The target is bacterial S-ribosylhomocysteine lyase, and the binder is a nanobody. All structures and binding outcomes here are computational predictions, and none comes from an assay.

Target sequence: MERIASFTVDHTVLEPGLYLSRRDGNVVTFDLRFKKPNTGDLLSNSQMHSVEHLIATLLRNSQSRDAVVYFGPMGCQTGFYFLFDGDKLTNSQAIALLQAVFARAAEYDGPMPGCSAAECGNYRNLSVEEGRACCARYRDLIASWTEEMLVYPAK

Starting design: QGQLVESGGGLVQPGGSLRLSCADAGDISNILFMAWYRQAPGKERELVARINKDGDINYADFVKGRFTISRDNAKSTLYLQMNSLKPEDTAMYYCARFDEDGGGDFRFYWGQGTRVTVSA

Structure prediction before any mutation:
Amino acid sequence: MERIASFTVDHTVLEPGLYLSRRDGNVVTFDLRFKKPNTGDLLSNSQMHSVEHLIATLLRNSQSRDAVVYFGPMGCQTGFYFLFDGDKLTNSQAIALLQAVFARAAEYDGPMPGCSAAECGNYRNLSVEEGRACCARYRDLIASWTEEMLVYPAK
Amino acid sequence: QGQLVESGGGLVQPGGSLRLSCADAGDISNILFMAWYRQAPGKERELVARINKDGDINYADFVKGRFTISRDNAKSTLYLQMNSLKPEDTAMYYCARFDEDGGGDFRFYWGQGTRVTVSA
Repeated sequence: MERIASFTVDHTVLEPGLYLSRRDGNVVTFDLRFKKPNTGDLLSNSQMHSVEHLIATLLRNSQSRDAVVYFGPMGCQTGFYFLFDGDKLTNSQAIALLQAVFARAAEYDGPMPGCSAAECGNYRNLSVEEGRACCARYRDLIASWTEEMLVYPAK
Repeated sequence: QGQLVESGGGLVQPGGSLRLSCADAGDISNILFMAWYRQAPGKERELVARINKDGDINYADFVKGRFTISRDNAKSTLYLQMNSLKPEDTAMYYCARFDEDGGGDFRFYWGQGTRVTVSA
């Protein structure tokens, strides 16, 4: 397998933010980095699961739902992947979508979406309060994010 | 990781059924999700169905209960059961896989596709 350029990200200089990771055909991957890697400061399993449920639900109910491929946590617990159809959304539109979705999630005052045994295999690990708080912090981080800021930091 | 290989496409009459298969030789422990996409001539590629590692499934609106995605982990095979096929389902169907190792590296893979033609 030939090495792909997106594997050259230097996690020692990566800061919390929003980054374009790669494009695979029409699918674009954004890196939603919540925590600085390799510092020991991680999202808890509850935070990861709760943010995932809030944001995935809002994306699936947005006007851009047909462009959404995937939203889910990173195994390293420092962020999330957002994958979208780059033929249906530009990078700027994807940033605006995420800004709107996290703003809505930060103010969410209803029951946790998908919070039942029938809907989720680990529904007791969900907290609207923790999910909302995490989303509010990330909302503030990306509120003024621009397409020019999607570039990973140079080493 | 291994190559994704689709099979099961063909010519079928409207109202018929097909089952697509996607053989995946890669390590299943790394999978974040697998999906089916389709692309009709002159059209954009579009998601048909996605299944996450936890079994969470999402279908495109045009599916309307006609297709079922599933994965057999013992056989490392992704399936798409397609029932009540319509001429507008005519397309090249692609298997896709997104996986991550424990070090923060990820890989996105496409298969070569299998053709489905729904015509009288």

Residues are numbered sequentially along each chain, not by an antibody scheme. The starting design sits mainly against the target's strands. Binder F33 in CDR1 rests on target V69, Y70 and L83, while F98, F106 and F108 in CDR3 cover a surface that includes target V27, T29, Y81 and L83. Binder R50 and E100 hydrogen bond to the target backbone, and framework D61 forms a salt bridge with target R65. This design is the first running best.

## Trial 1: F108H

F108H replaces a CDR3 phenylalanine that lies against target D24, V27 and L83. Predicted binding is much weaker, and the starting design stays. The variant cannot be placed reliably on the target. Histidine keeps a ring but is smaller and more polar, so it probably suits the valine and leucine surface poorly.

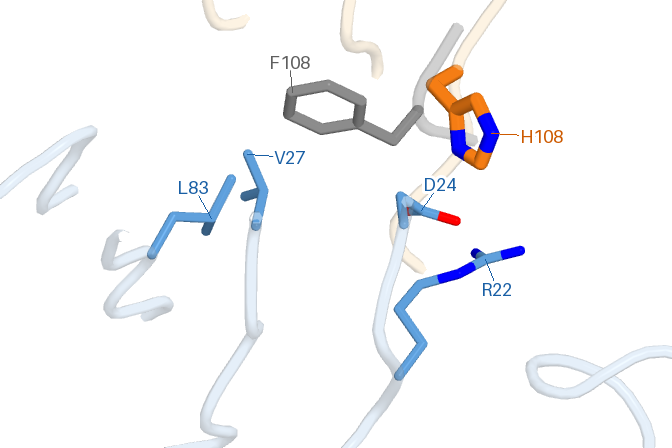
F108H beside target R22, D24, V27 and L83, with the old side chain in gray, the new one in orange and target residues in blue. Only one of the repeated predictions is pictured each time, with dashes for its possible hydrogen bonds; the text goes by what most predictions agree on, which may be fewer bonds.

## Trial 2: I28T+L32Q+N52D+F106L

Binder I28 has no steady contact, L32 touches target Y81, N52 touches target Y70, and F106 spans target S21, R22, T29 and Y81. Replacing all four is computed to be highly unfavorable, and the set is dropped. No dependable pose emerges. Lost nonpolar surface may contribute, but no single substitution can be blamed.

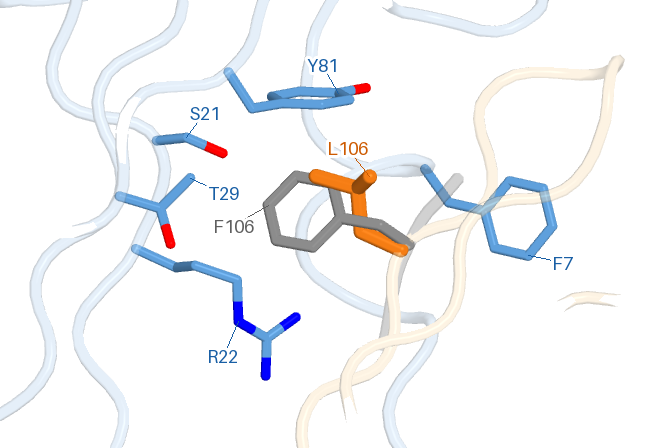
F106L with target F7, S21, R22, T29 and Y81.

## Trial 3: L32R+F106S

This pair changes two binder residues that lean on target Y81, with F106 also reaching target S21, R22 and T29. Predicted binding is stronger, and both substitutions enter the running best. In a shifted pose, binder R32 hydrogen bonds to the backbone of target P73. Binder S106 stays against target Y81 and uses its backbone to bond to target R22, while framework E44 gains a salt bridge with target K88. The new polar contacts may outweigh the lost ring, though the two substitutions cannot be judged separately.

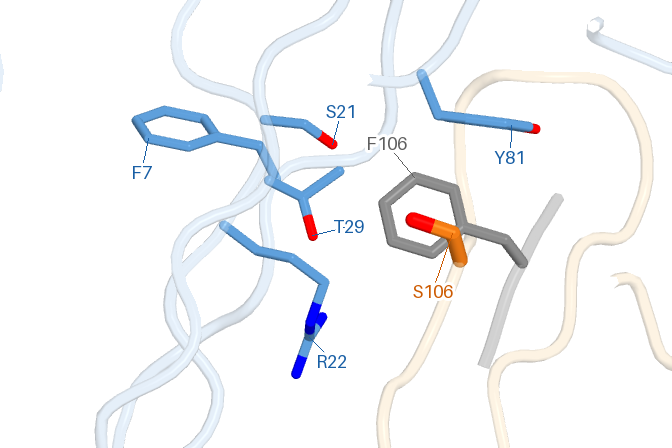
F106S with target F7, S21, R22, T29 and Y81.

## Trial 4: D56N+S106Y

D56N removes a CDR2 charge that only grazes target H53, C120 and G121, and S106Y enlarges the serine beside target R22 and Y81. The result is much weaker predicted binding, so neither is kept. The model gives no trustworthy placement. Tyrosine may crowd the shifted interface, or the aspartate's charge may matter.

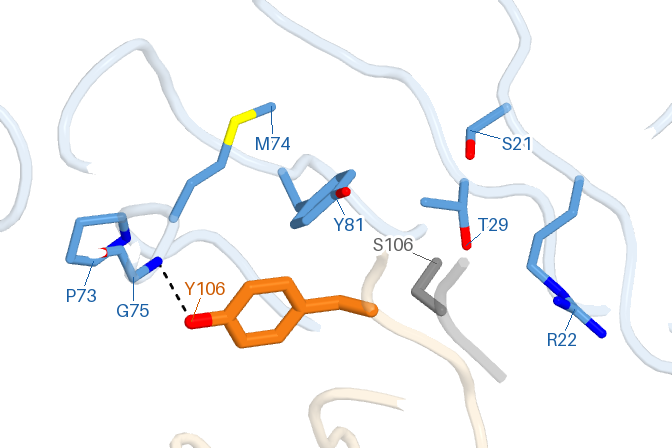
S106Y among target residues including R22, T29, P73 and Y81.

## Trial 5: N58Y

N58Y puts an aromatic ring at a CDR2 position that lightly brushes target R60. It is computed to be favorable and joins the running best. The tyrosine itself makes only marginal contact, with target R65. The pose moves, however: framework Y37 meets target V27 and the R45 backbone bonds to target N26, while the links to target P73 and K88 disappear. Any benefit seems to come through this repositioning.

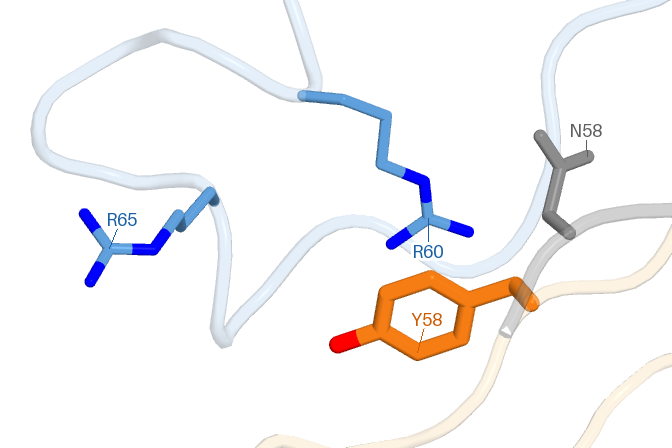
N58Y near target R60 and R65.

## Trial 6: D56S

D56S shortens and neutralizes a CDR2 residue that now has no persistent target contact. Predicted binding is far weaker, and the aspartate stays. Serine makes no steady contact either. Elsewhere, binder D61 loses its salt bridge with target R65, and binder D54 is no longer near the like charge of target E52. The effect may be indirect, since local contacts do not explain it.

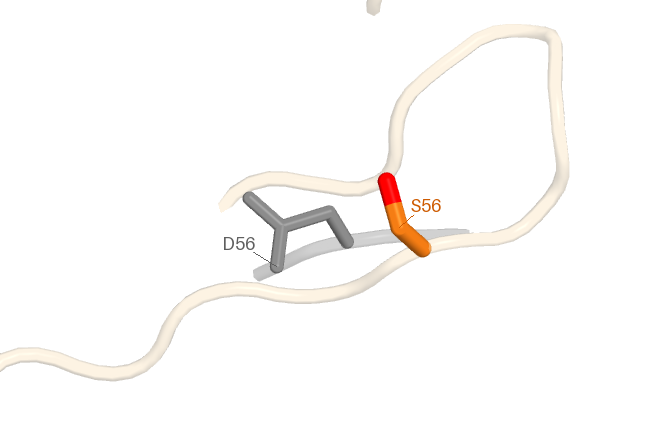
D56S, with no target residue close enough to be drawn.

## Trial 7: I31V+K53S+I57T+D105E

Binder I31, K53 and I57 have no steady partners, and D105 in CDR3 skims target V9, H11 and Y81. Together the substitutions give stronger predicted binding, and all four are carried forward. The first three positions still lack steady contacts, and E105 skims target V9 and H11. Target Y81 gains a hydrogen bond with binder E100 and loses one with the binder G104 backbone. A small adjustment of CDR3 may help, but its source is not isolated.

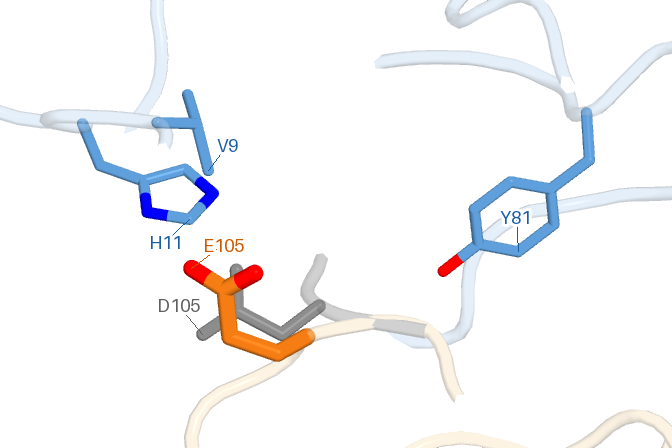
D105E with target V9, H11 and Y81.

## Trial 8: F98N

F98N places a small amide where a CDR3 ring contacts target T29, Y70, Y81 and L83. This is computed to be strongly unfavorable and is discarded. No reliable bound arrangement is found. The phenylalanine probably fills the center of a hydrophobic cluster, where asparagine would leave space and bury polar atoms.

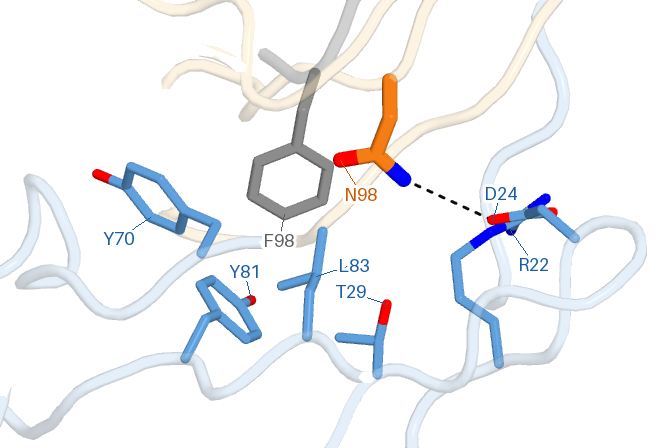
F98N facing target T29, Y70, Y81, L83 and their neighbors.

## Trial 9: Y58N

Y58N restores the original residue where the tyrosine just reaches target R65 and D66. Predicted binding is essentially unchanged, and the running best keeps Y58. The asparagine has no steady contact. The tyrosine's earlier advantage therefore seems to depend on the surrounding sequence.

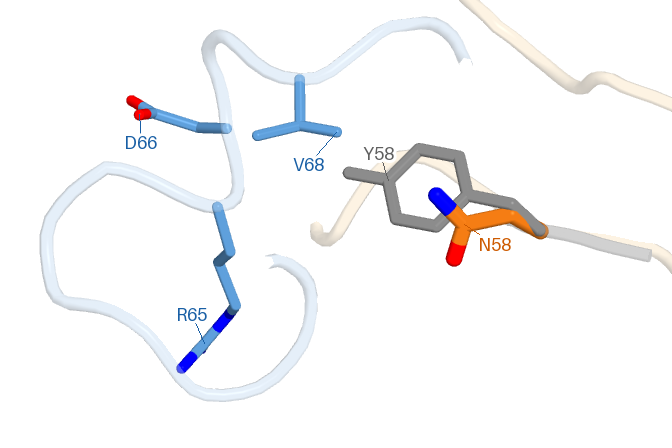
Y58N near target R65, D66 and V68.

## Trial 10: F33I+N52L+Y58R+F98L

Binder F33, N52 and F98 all meet target Y70, both rings also cover target L83, and Y58 sits at the edge. With these four substitutions, predicted binding is much weaker, and none is retained. The pose shifts, and binder R58 hydrogen bonds to the backbone of target R65, D66 and V68. Binder I33, L52 and L98 each contact only target Y70. The added bonds apparently cannot make up for reduced aromatic coverage.

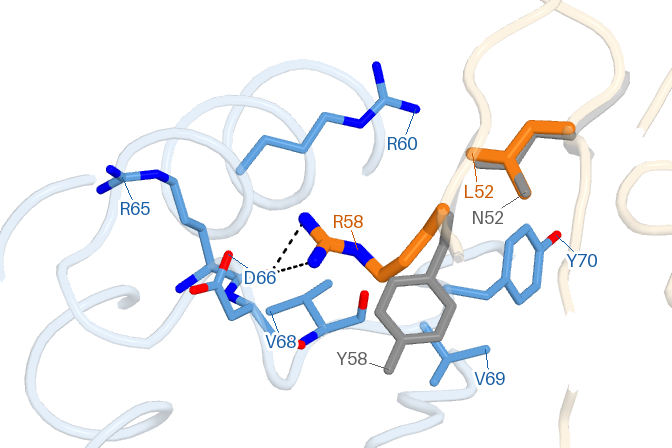
Y58R and N52L with target R60, R65, D66, V68 and Y70, the old binder laid onto the new pose.

## Trial 11: R50W+F108W

Binder R50 bonds to the backbone of target V69 and lies on Y70, near the like charge of target R60. Binder F108 covers target D24, V27 and L83. Tryptophan at both positions is computed to be very unfavorable, leaving the running best as it is. Binder W50 keeps the backbone bond, but W108 contacts target R22 instead, and the pose moves. Excess bulk is a plausible cause, and removing a possible repulsion does not rescue the pair.

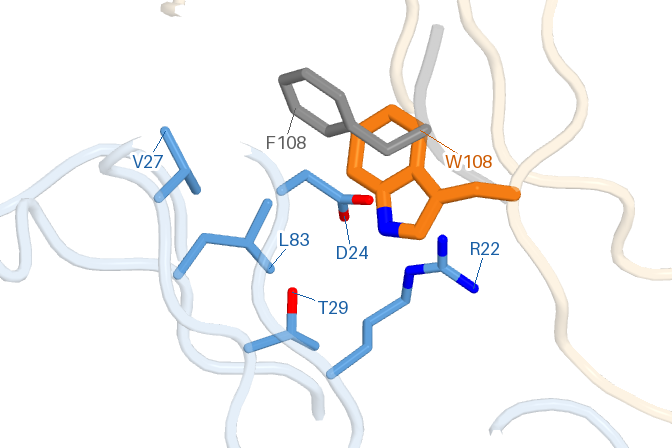
F108W with target R22, D24, V27, T29 and L83.

## Trial 12: I28T+D56S+D99T+F108L

Binder I28 and D99 lack steady contacts, D56 forms a salt bridge with target R60 in the current model, and F108 touches target D24, V27 and L83. The combination has far weaker predicted binding and is set aside. Serine loses the salt bridge, and leucine no longer reaches target L83. Both losses may matter, although D56S was already costly alone.

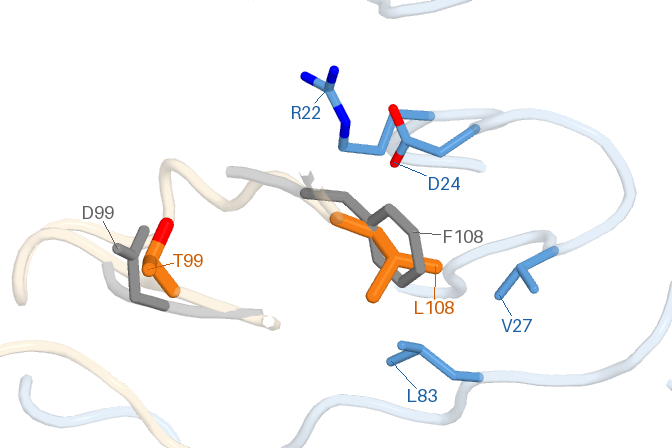
F108L and D99T with target R22, D24, V27 and L83.

## Trial 13: N52I+E105D+R107N+F108Y

Binder N52 rests on target Y70, E105 brushes target V9 and H11, R107 brushes target R22, and F108 occupies the patch around target V27. Predicted binding becomes much weaker, so the set is dropped. In the altered pose, binder D105 gains hydrogen bonds to target H11 and Y81, and I52 and N107 keep similar contacts. Binder Y108 loses target V27. Its hydroxyl may fit poorly there, but the other substitutions cloud that reading.

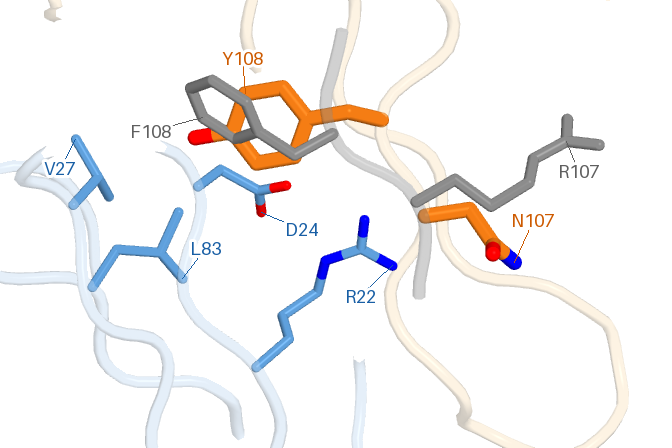
F108Y and R107N with target R22, D24, V27 and L83.

## Trial 14: F33Y+Y58R+F98I+E100I

These substitutions alter the peripheral Y58, both rings over target Y70 and L83, and E100, which hydrogen bonds to target Y81 and the G75 backbone. They are computed to be highly unfavorable and are not adopted. The complex cannot be modelled with confidence. Isoleucine cannot supply the glutamate's side-chain bonds, which may compound the loss of the ring at binder position 98.

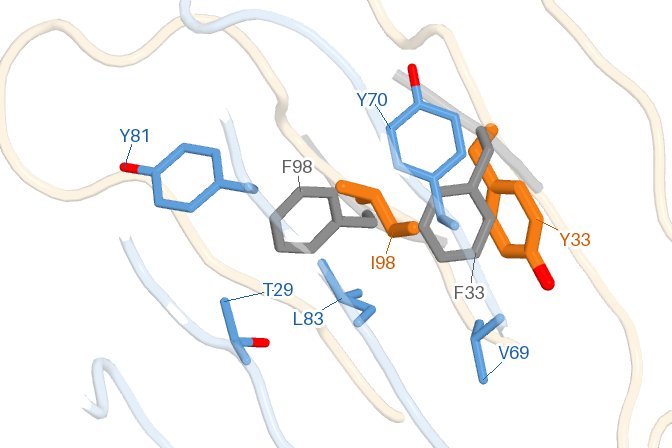
F98I and F33Y with target T29, V69, Y70, Y81 and L83.

## Trial 15: F33I+R50G+N52Q+F98I

All four original binder residues touch target Y70, and R50 also bonds to the target V69 backbone. Predicted binding is far weaker, and the running best holds. The binder repositions, with G50 making no steady contact and Q52 bonding to target R60 and the V69 backbone. Neither isoleucine reaches target L83, again suggesting that polar gains do not replace broad ring packing.

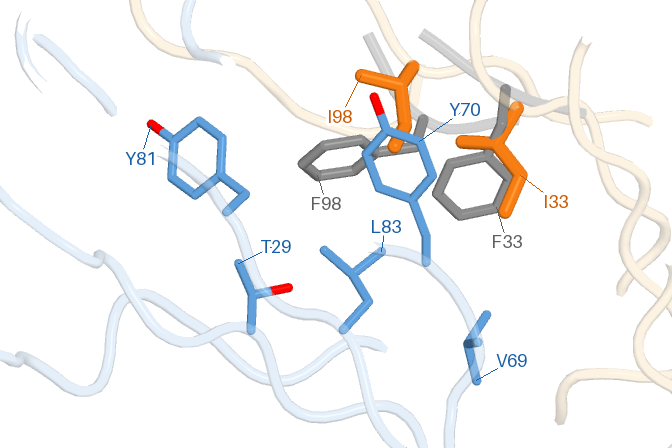
F98I and F33I with target T29, V69, Y70, Y81 and L83.

## Trial 16: F33V+F108R

Binder F33 touches target V69 and Y70, F108 touches target D24 and V27, and the two share target L83. The pair is computed to be strongly unfavorable and is rejected. After a pose shift, valine contacts only target Y70. Arginine forms a salt bridge with target D24 but also approaches the positive target R22. That mixed electrostatic return probably falls short of the hydrophobic contact given up.

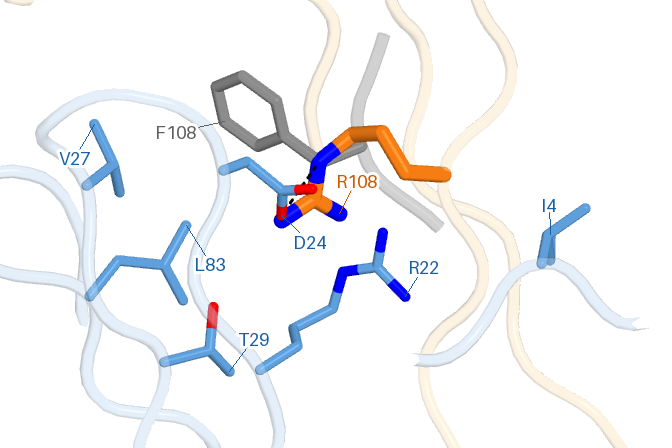
F108R among target residues including R22, D24, V27 and L83.

## Trial 17: R32D+F33Y+D56E+R107G

Binder R32 and F33 lie against target Y70, D56 pairs with target R60, and R107 grazes target R22. Much weaker predicted binding follows, and nothing is carried forward. The pose changes, though binder E56 preserves the salt bridge and G107 just reaches target Y81. Binder D32 bonds to target Y70 but sits near the negative target E52, and Y33 loses target V69. Repulsion and poorer packing could both contribute.

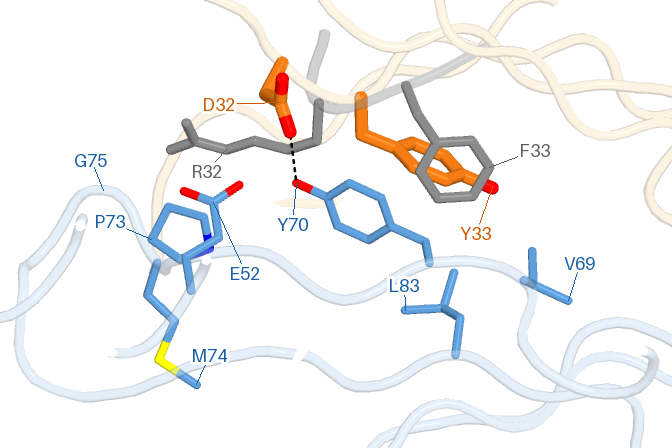
R32D and F33Y with target residues including E52, V69, Y70 and L83.

## Trial 18: F33W+N52D+D56L+F108M

Binder F33 and N52 contact target Y70, D56 pairs with target R60, and F108 covers target D24, V27 and L83. This set is computed to be very unfavorable and is not kept. Tryptophan retains the old ring's partners, but binder D52 and L56 have no steady contact, and methionine touches only target D24. Binder F98 also loses target T29 and Y70, so the damage appears spread across the interface.

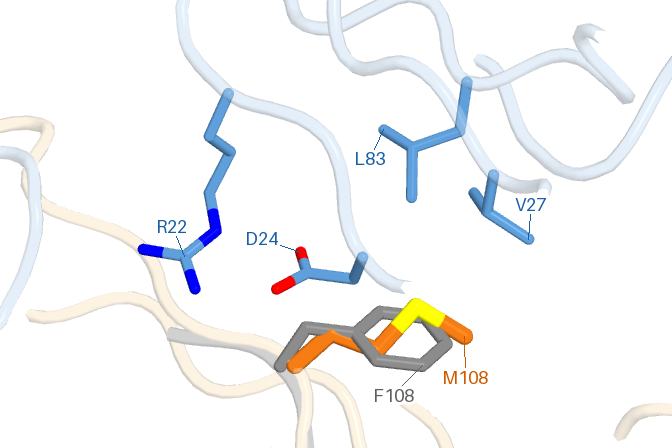
F108M with target R22, D24, V27 and L83.

## The final design

The overall best is the design from trial 7, which carries I31V+L32R+K53S+I57T+N58Y+D105E+F106S. Its predicted binding is much stronger than that of the start, and its interface is modelled with confidence.

Final sequence: QGQLVESGGGLVQPGGSLRLSCADAGDISNVRFMAWYRQAPGKERELVARINSDGDTYYADFVKGRFTISRDNAKSTLYLQMNSLKPEDTAMYYCARFDEDGGGESRFYWGQGTRVTVSA

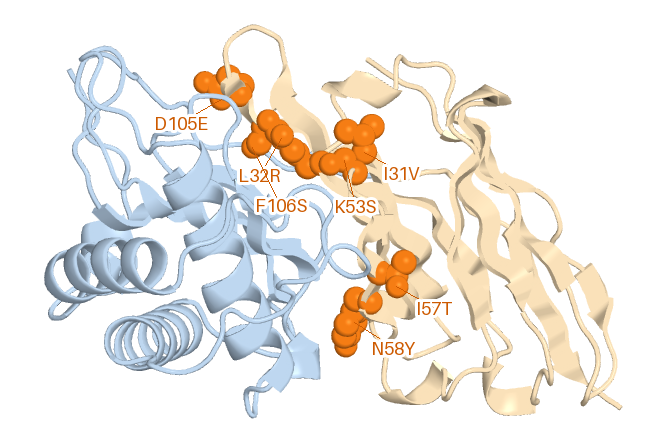
The whole final complex, with the target in pale blue, the binder in pale orange and side chains that differ from the start as orange spheres.

## What this target wants

The predictions favor phenylalanines at binder positions 33, 98 and 108, converging on target L83 and covering target V27, T29, V69, Y70 and Y81. Single substitutions support this at 98 and 108, whereas F33 changes only in combinations.

Around that core, the favored design keeps polar partners: binder R50 for the target V69 backbone, E100 for target G75 and Y81, and the acidic D56 and D61 for target R60 and R65. Of these, only D56 is tested alone. The predicted gains come from outside the three rings, through arginine at binder position 32 together with serine at 106, a context-dependent tyrosine at 58, and a group of peripheral substitutions.

The predictions argue against removing the charge at binder position 56, and against designs that make the core rings smaller, bulkier or more polar, even when they gain hydrogen bonds or a salt bridge in exchange.